# Mutating a helical minibinder against a nuclear transport factor 2 family protein

The starting design is a 79-residue minibinder that rests two helices against its target, a nuclear transport factor 2 family protein from Actinomycetes. All structures and binding effects described here come from computation, not measurement.

Target sequence: MTDRSAVEDLANRYSLAYDTADLDGIEAAFTEDATFSMKIAGNDPMSFGPRAAIMDLMRNSLSSQTDQRRHVNSNLIVEGTEDGVTRTKHYLTLLATEDGQISLLSAGLYSAEIVEEGGTLRFRKLHLDLDKAY

Starting design: QEELEERLERARRDFERFMDNMRRRIEELEERIRNGGGDLPELRRRLKRMRRFREAMYGAFQSVLERLREELRRRREES

A model of the two together, with the target as the first chain:
Amino acid sequence: MTDRSAVEDLANRYSLAYDTADLDGIEAAFTEDATFSMKIAGNDPMSFGPRAAIMDLMRNSLSSQTDQRRHVNSNLIVEGTEDGVTRTKHYLTLLATEDGQISLLSAGLYSAEIVEEGGTLRFRKLHLDLDKAY
Amino acid sequence: QEELEERLERARRDFERFMDNMRRRIEELEERIRNGGGDLPELRRRLKRMRRFREAMYGAFQSVLERLREELRRRREES
Repeated sequence: MTDRSAVEDLANRYSLAYDTADLDGIEAAFTEDATFSMKIAGNDPMSFGPRAAIMDLMRNSLSSQTDQRRHVNSNLIVEGTEDGVTRTKHYLTLLATEDGQISLLSAGLYSAEIVEEGGTLRFRKLHLDLDKAY
Repeated sequence: QEELEERLERARRDFERFMDNMRRRIEELEERIRNGGGDLPELRRRLKRMRRFREAMYGAFQSVLERLREELRRRREES
């Protein structure tokens, strides 16, 4: 049975891994066949998959940043589990700190498909609707 | 093989559209800064972030395209 606390922990571990440049932690959050996609207001949606392509995105993103990011997860809804796949939604508040300034960089909605592999939960799909392009 | 070729061409077009849109947004911000509008330090921080984000997306998309090209080459060699 998929536990709400375990779902929250997965989402939070993923966000912490990104915010601390922990590439191994990011990779562990996804299944090998996972897709990550995003829709940024004013742009066509973009998709990355499988996990190796997601990691290319993450490496490029992390290597180009000069700020400290805080991906704050909230408002989790566990919509249900069907055929071993748990579907969820939660909010993102994205903060950035640079040169002593904290800025609200964006806000968004995560939609996810989560599965259990070897006793741990991983994203099979993670989609982010961002309200604002930086 | 044919499906993979279509995926590669679609990915290329989607990438180009995304990069062009980001370029236009950057140009608009540059013009606002030149015209002295608004909070210049905030606009300059935003410009820096947009440029870095565009750079990161370029790198990520080149990696995706290379993976698709390699897969297509491998399938052609096997047939």

On the binder's first helix, R17, F18 and N21 meet the target stretch from G42 to M46. The second helix lays F53, M57, A60, F61 and V64 across a hydrophobic surface that includes the target's M38, I40, M46, F48, L57 and Y134. Around this patch, the binder's K48, R49 and R67 form salt bridges with the target's E98, D67 and D56, respectively.

Each variant is made from, and compared with, the current lead, which at first is the starting design. Mutations always refer to binder positions.

1. What does A56G, in the second helix, do? Predicted affinity increases, and this variant becomes the current lead. The alanine only grazes the target's N60, S61 and S64, and the glycine stays in light contact with N60 and S64. Elsewhere, binder F15 reaches target M46, binder V64 meets target A53, and binder R52 gains a backbone hydrogen bond with target S64. Removing the methyl group may let the helix settle more snugly.

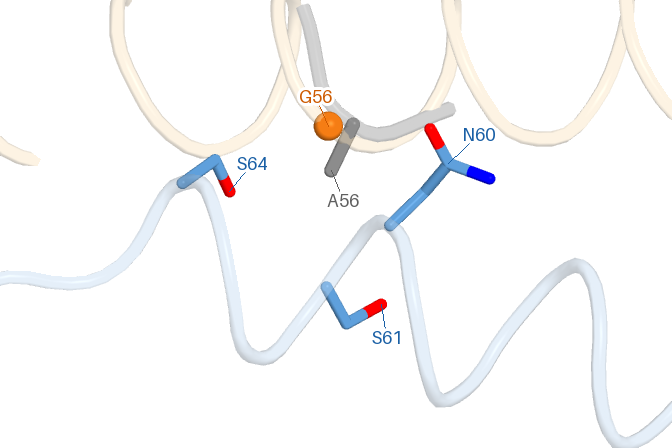
A56G beside target N60, S61 and S64, with the old side chain in gray, the new one in orange and target residues in blue. In every panel, a dashed line is a polar contact in that particular model; the discussion ignores those that don't recur across predictions.

2. How does the same substitution fare one turn along, as A60G? The modelled interaction gets weaker, so A60 stays. Its methyl group sits against the target's L57 and N60, which glycine hardly reaches. Although binder F18 gains contact with target I40, the methyl probably fills space that is costly to leave empty.

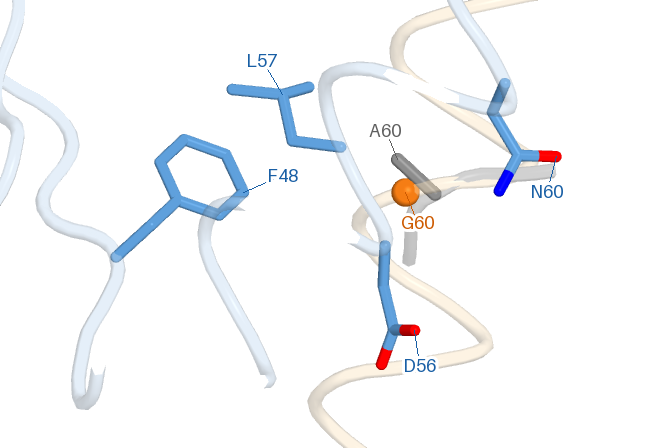
A60G with target F48, D56, L57 and N60.

3. What happens with R17K, in the first helix? Predicted affinity is essentially unchanged, and the current lead keeps R17. Both side chains form a salt bridge with the target's D44, which suggests that either positive group can serve here.

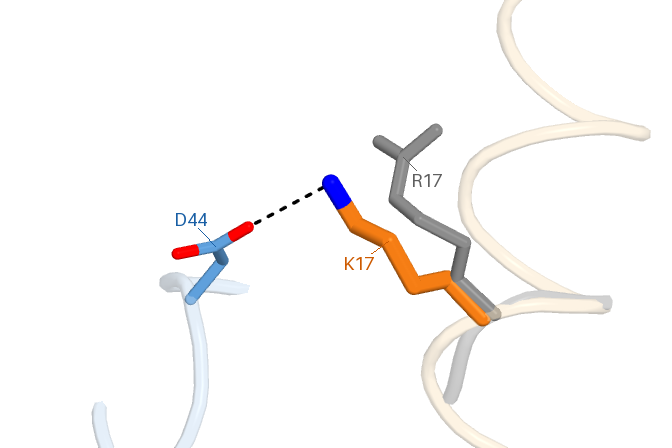
R17K with target D44.

4. What is the effect of R67W, farther along the second helix? Predicted affinity decreases sharply, and the mutation is dropped. Arginine lies against the target's A52 and D56 and forms a salt bridge with D56. Tryptophan cannot pair with that charge and rests on target P50 instead. The contacts from binder F15 to target M46 and binder V64 to target A53 also disappear, so the disturbance seems to spread.

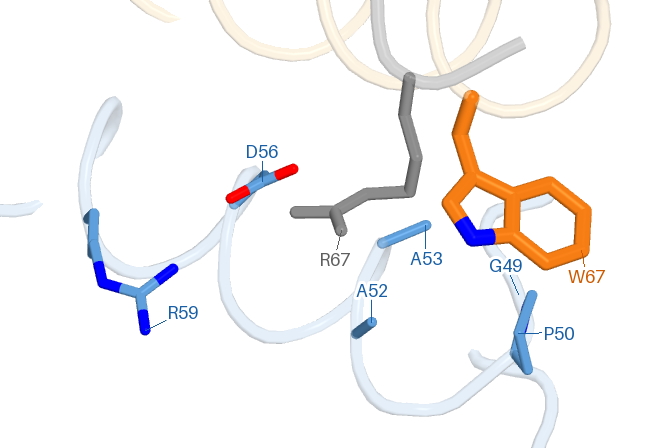
R67W with target P50, A52, D56 and R59.

5. How does G59F, also in the second helix, compare? The modelled interaction weakens, and G59 stays. Glycine just brushes the target's N60, whereas phenylalanine presses against it. Binder M57 gains contact with target M46 while binder F15 loses it. A large nonpolar ring is probably a poor partner for the polar amide of asparagine.

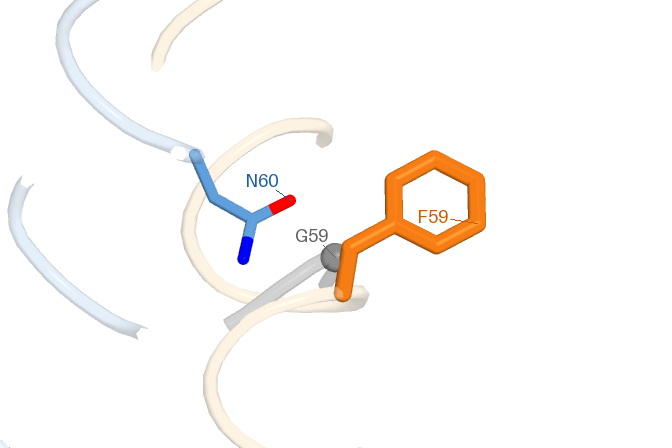
G59F with target N60.

6. What follows from R25F, in the first helix? Predicted affinity decreases, so R25 is retained. Arginine donates a hydrogen bond to the backbone of target A41, which phenylalanine trades for contact with target A133. Binder N21 also loses its hydrogen bond to the backbone of target G42. New nonpolar contacts, including binder M50 with target Y134, apparently do not make up for the looser hold on this loop.

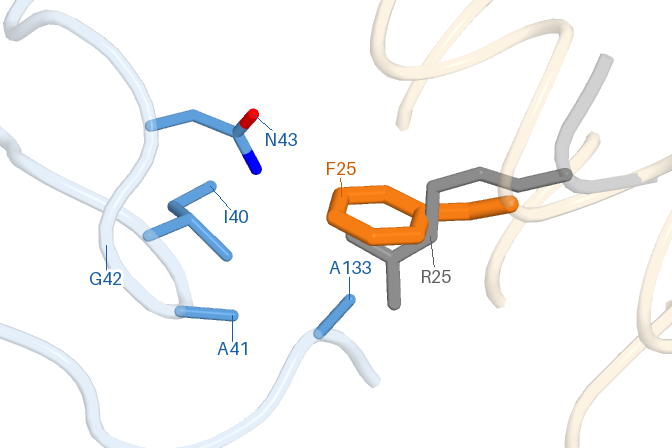
R25F with target A41, G42, N43 and A133.

7. What does S63D, in the second helix, change? The modelled interaction gets stronger, and the mutation joins A56G in the current lead. Serine simply rests against the target's D56. Aspartate keeps that contact, adding a salt bridge with target R59 and a hydrogen bond to target N60. These gains appear to outweigh having its negative charge close to that of D56.

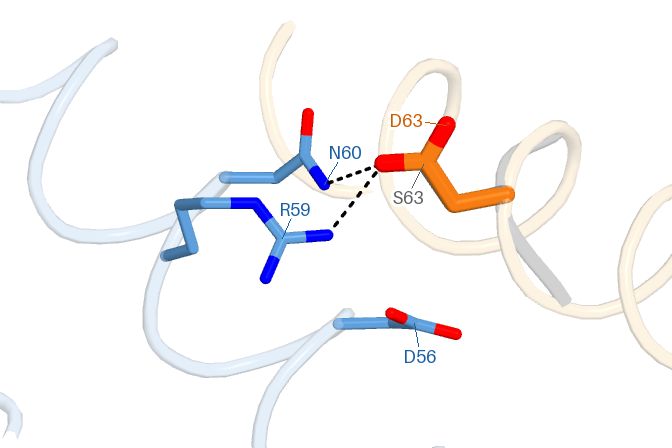
S63D with target D56, R59 and N60.

8. How does the design respond to F53H, in the middle of the second helix? Predicted affinity holds about level, and the mutation is not taken up. Phenylalanine lies against the target's I40 and Y134, while the smaller, more polar histidine only skims them. Binder R46 also loses its hydrogen bond to the backbone of target Y134. Neither close contact nor that bond seems essential.

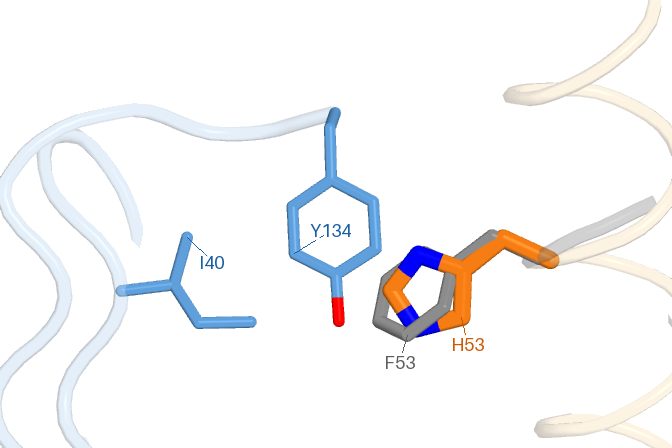
F53H with target I40 and Y134.

9. What comes of R49H/R52N/A60G/R67Y, all in the second helix? The modelled interaction gets much weaker, and the set is discarded. H49 keeps the arginine's contact with target L105 and adds one with target D67. N52 hydrogen-bonds to target S64 and T66, where arginine had a backbone bond to S64 and only touched T66. However, G60 draws away from target L57, Y67 gives up target D56 for P50, and binder D63 loses its salt bridge with target R59. Earlier variants make positions 60 and 67 plausible causes, though this one cannot separate the mutations.

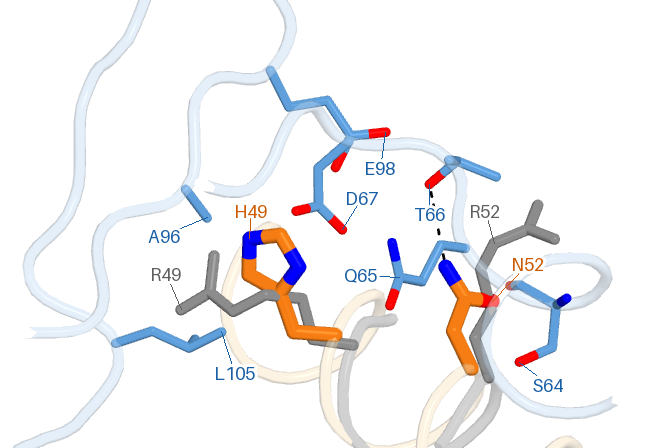
R52N and R49H with target S64, T66, D67 and L105.

10. Where does R67K leave the design? Predicted affinity decreases steeply, so R67 remains. Lysine keeps the salt bridge with target D56 but loses the arginine's contact with target A52. Binder D63 no longer pairs with target R59, and binder D14 and F15 leave target M46. Positive charge alone seems insufficient here, and arginine's reach and broad, flat tip may help seat the helix.

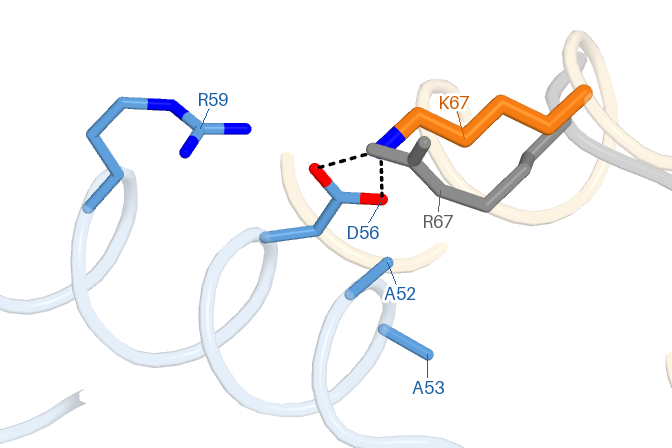
R67K with target A52, A53, D56 and R59.

11. What about F18I/F53L/F61Y/R67D, spanning both helices? The modelled interaction gets weaker, and none of these mutations is kept. Each aromatic position loses a target partner: I18 keeps M46 but not N43, L53 keeps Y134 but not I40, and Y61 keeps F48 but not M46. Binder D67 replaces the salt bridge to target D56 with a meeting of negative charges. Thinner packing and repulsion could both contribute.

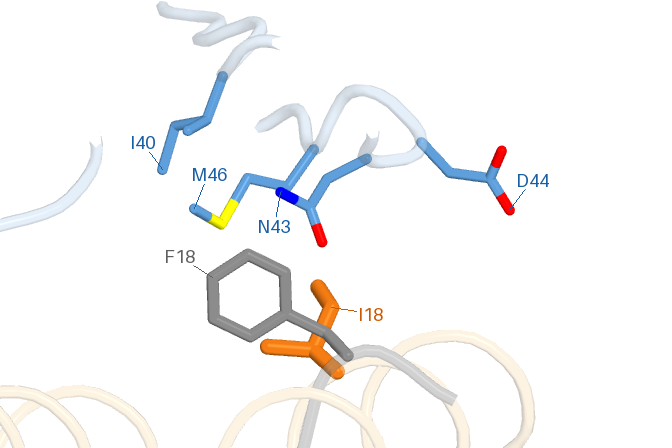
F18I with target I40, N43, D44 and M46.

12. What does F53Y do on its own? Predicted affinity decreases, and the current lead keeps F53. Tyrosine touches the target's I40 and Y134, just as phenylalanine does. Binder R46 loses its hydrogen bond to the backbone of target Y134, but that also happens with F53H at no clear cost. The contacts therefore do not explain this result.

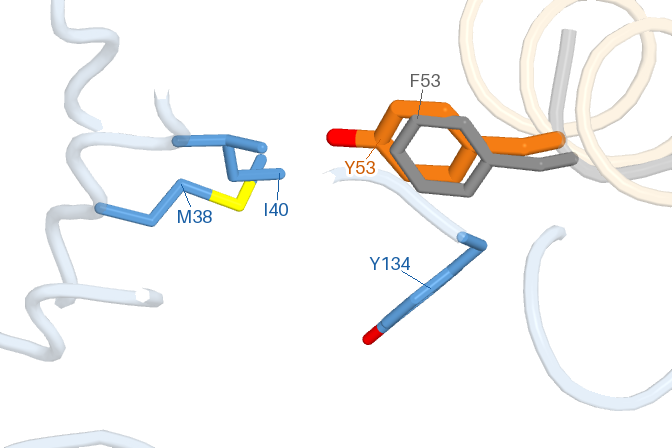
F53Y with target M38, I40 and Y134.

13. How does G59P turn out? The modelled interaction becomes far weaker, so glycine stays. Proline makes fuller contact with target N60, but binder D63 loses its salt bridge with target R59, and binder F18 parts from target N43. Proline lacks the backbone NH that a helix needs for regular hydrogen bonding, so distortion may add to the cost of placing bulk here.

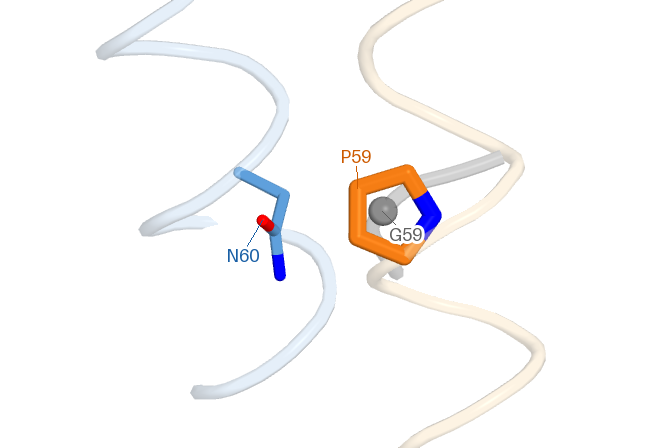
G59P with target N60.

14. What results from K48D, a charge reversal in the second helix? Predicted affinity stays about the same, and K48 is retained. A salt bridge with target E98 gives way to neighboring negative charges. Perhaps water screens this pair well enough that it contributes little either way.

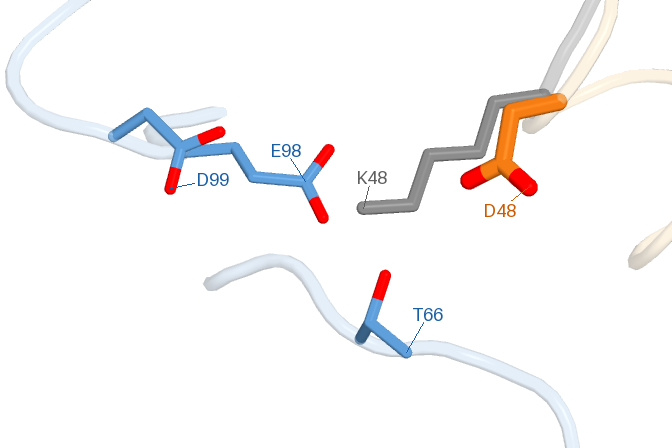
K48D with target T66, E98 and D99.

15. How does A11Q/R49H/R52N/F53H, across both helices, perform? Predicted affinity increases, and the whole set enters the current lead. Q11 lightly touches target S47, where alanine had no steady contact. H49 keeps target L105 and adds a hydrogen bond to target D67, while N52 adds one to target T66. H53 stays against target Y134 but leaves I40, and a backbone bond from binder M50 to target Y134 replaces the bond from binder R46. Shorter polar side chains may fit this edge better, although no single mutation can be credited. R49H/R52N also appears in variant 9, so the pair's accompanying mutations evidently matter.

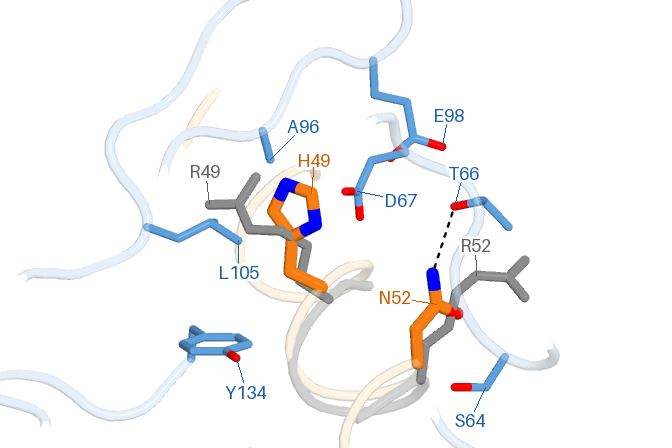
R49H and R52N with target S64, T66, D67, L105 and Y134.

16. What happens with R7L/F18Q/E55Q/F61D, again on both helices? The modelled interaction weakens greatly, and the current lead stands. L7 loses the arginine's hydrogen bond to the backbone of target G49. Q18 keeps target M46 and trades contact with target N43 for a hydrogen bond to the backbone of target D44. Q55 touches target S64, as glutamate does. D61 abandons the phenylalanine's target partners, M46 and F48. Swapping a ring for a charge at this hydrophobic patch is a likely cause, but it is not tested alone.

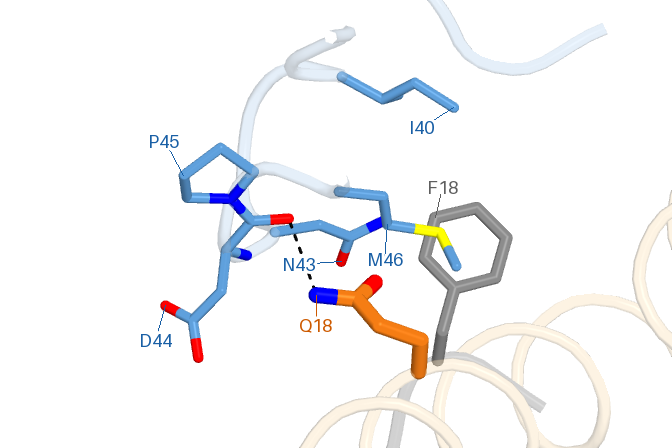
F18Q with target N43, D44 and M46.

17. What is the effect of D14H, in the first helix? Predicted affinity shows no clear change, and D14 stays. Histidine rests on target M46, which aspartate only grazes, and binder N21 regains its hydrogen bond to the backbone of target G42. These added contacts apparently bring little net benefit.

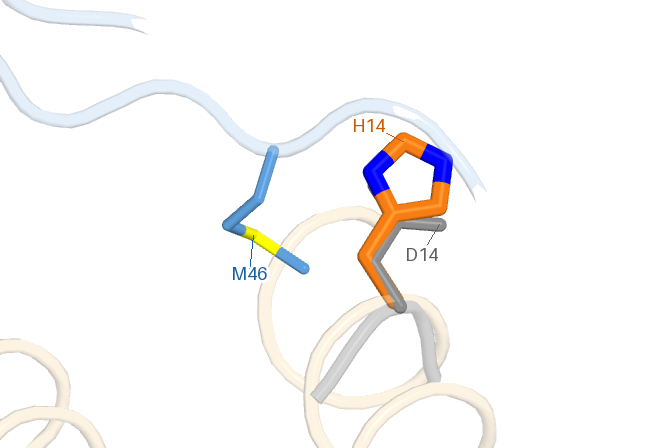
D14H with target M46.

The best design overall is variant 15, which carries A11Q/R49H/R52N/F53H/A56G/S63D. Its predicted affinity is far higher than that of the starting design, and its interface is modelled with confidence.

Final design: QEELEERLERQRRDFERFMDNMRRRIEELEERIRNGGGDLPELRRRLKHMRNHREGMYGAFQDVLERLREELRRRREES

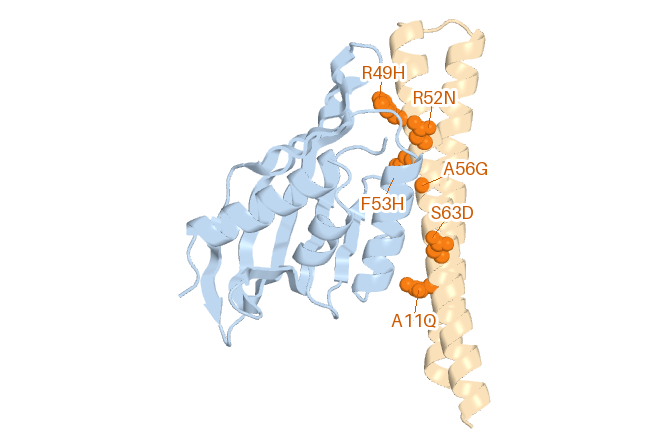
The whole final complex, with the target in pale blue, the binder in pale orange and the side chains that differ from the start as orange spheres.

For this target, the predictions favor a hydrophobic center, with binder F15, F18, M57, F61 and V64 covering the target's M38, M46, F48 and L57, though these positions are not tested singly. Beside it they favor small binder residues: glycine at 56 and 59, and alanine at 60.

Around that center, they favor specific polar partners: binder R67 for target D56 and A52, binder D63 for target R59 and N60, and binder R25 for the backbone of target A41. Binder H49 and N52, facing target D67 and T66, are favored as part of a set with Q11 and H53. Binder positions 14, 17 and 48 tolerate the substitutions tried.

The predictions argue against replacing binder R67, even with lysine, and against phenylalanine at 25, tyrosine at 53, phenylalanine or proline at 59, and glycine at 60. Less directly, they also disfavor a charge at 61, where the target offers a hydrophobic surface.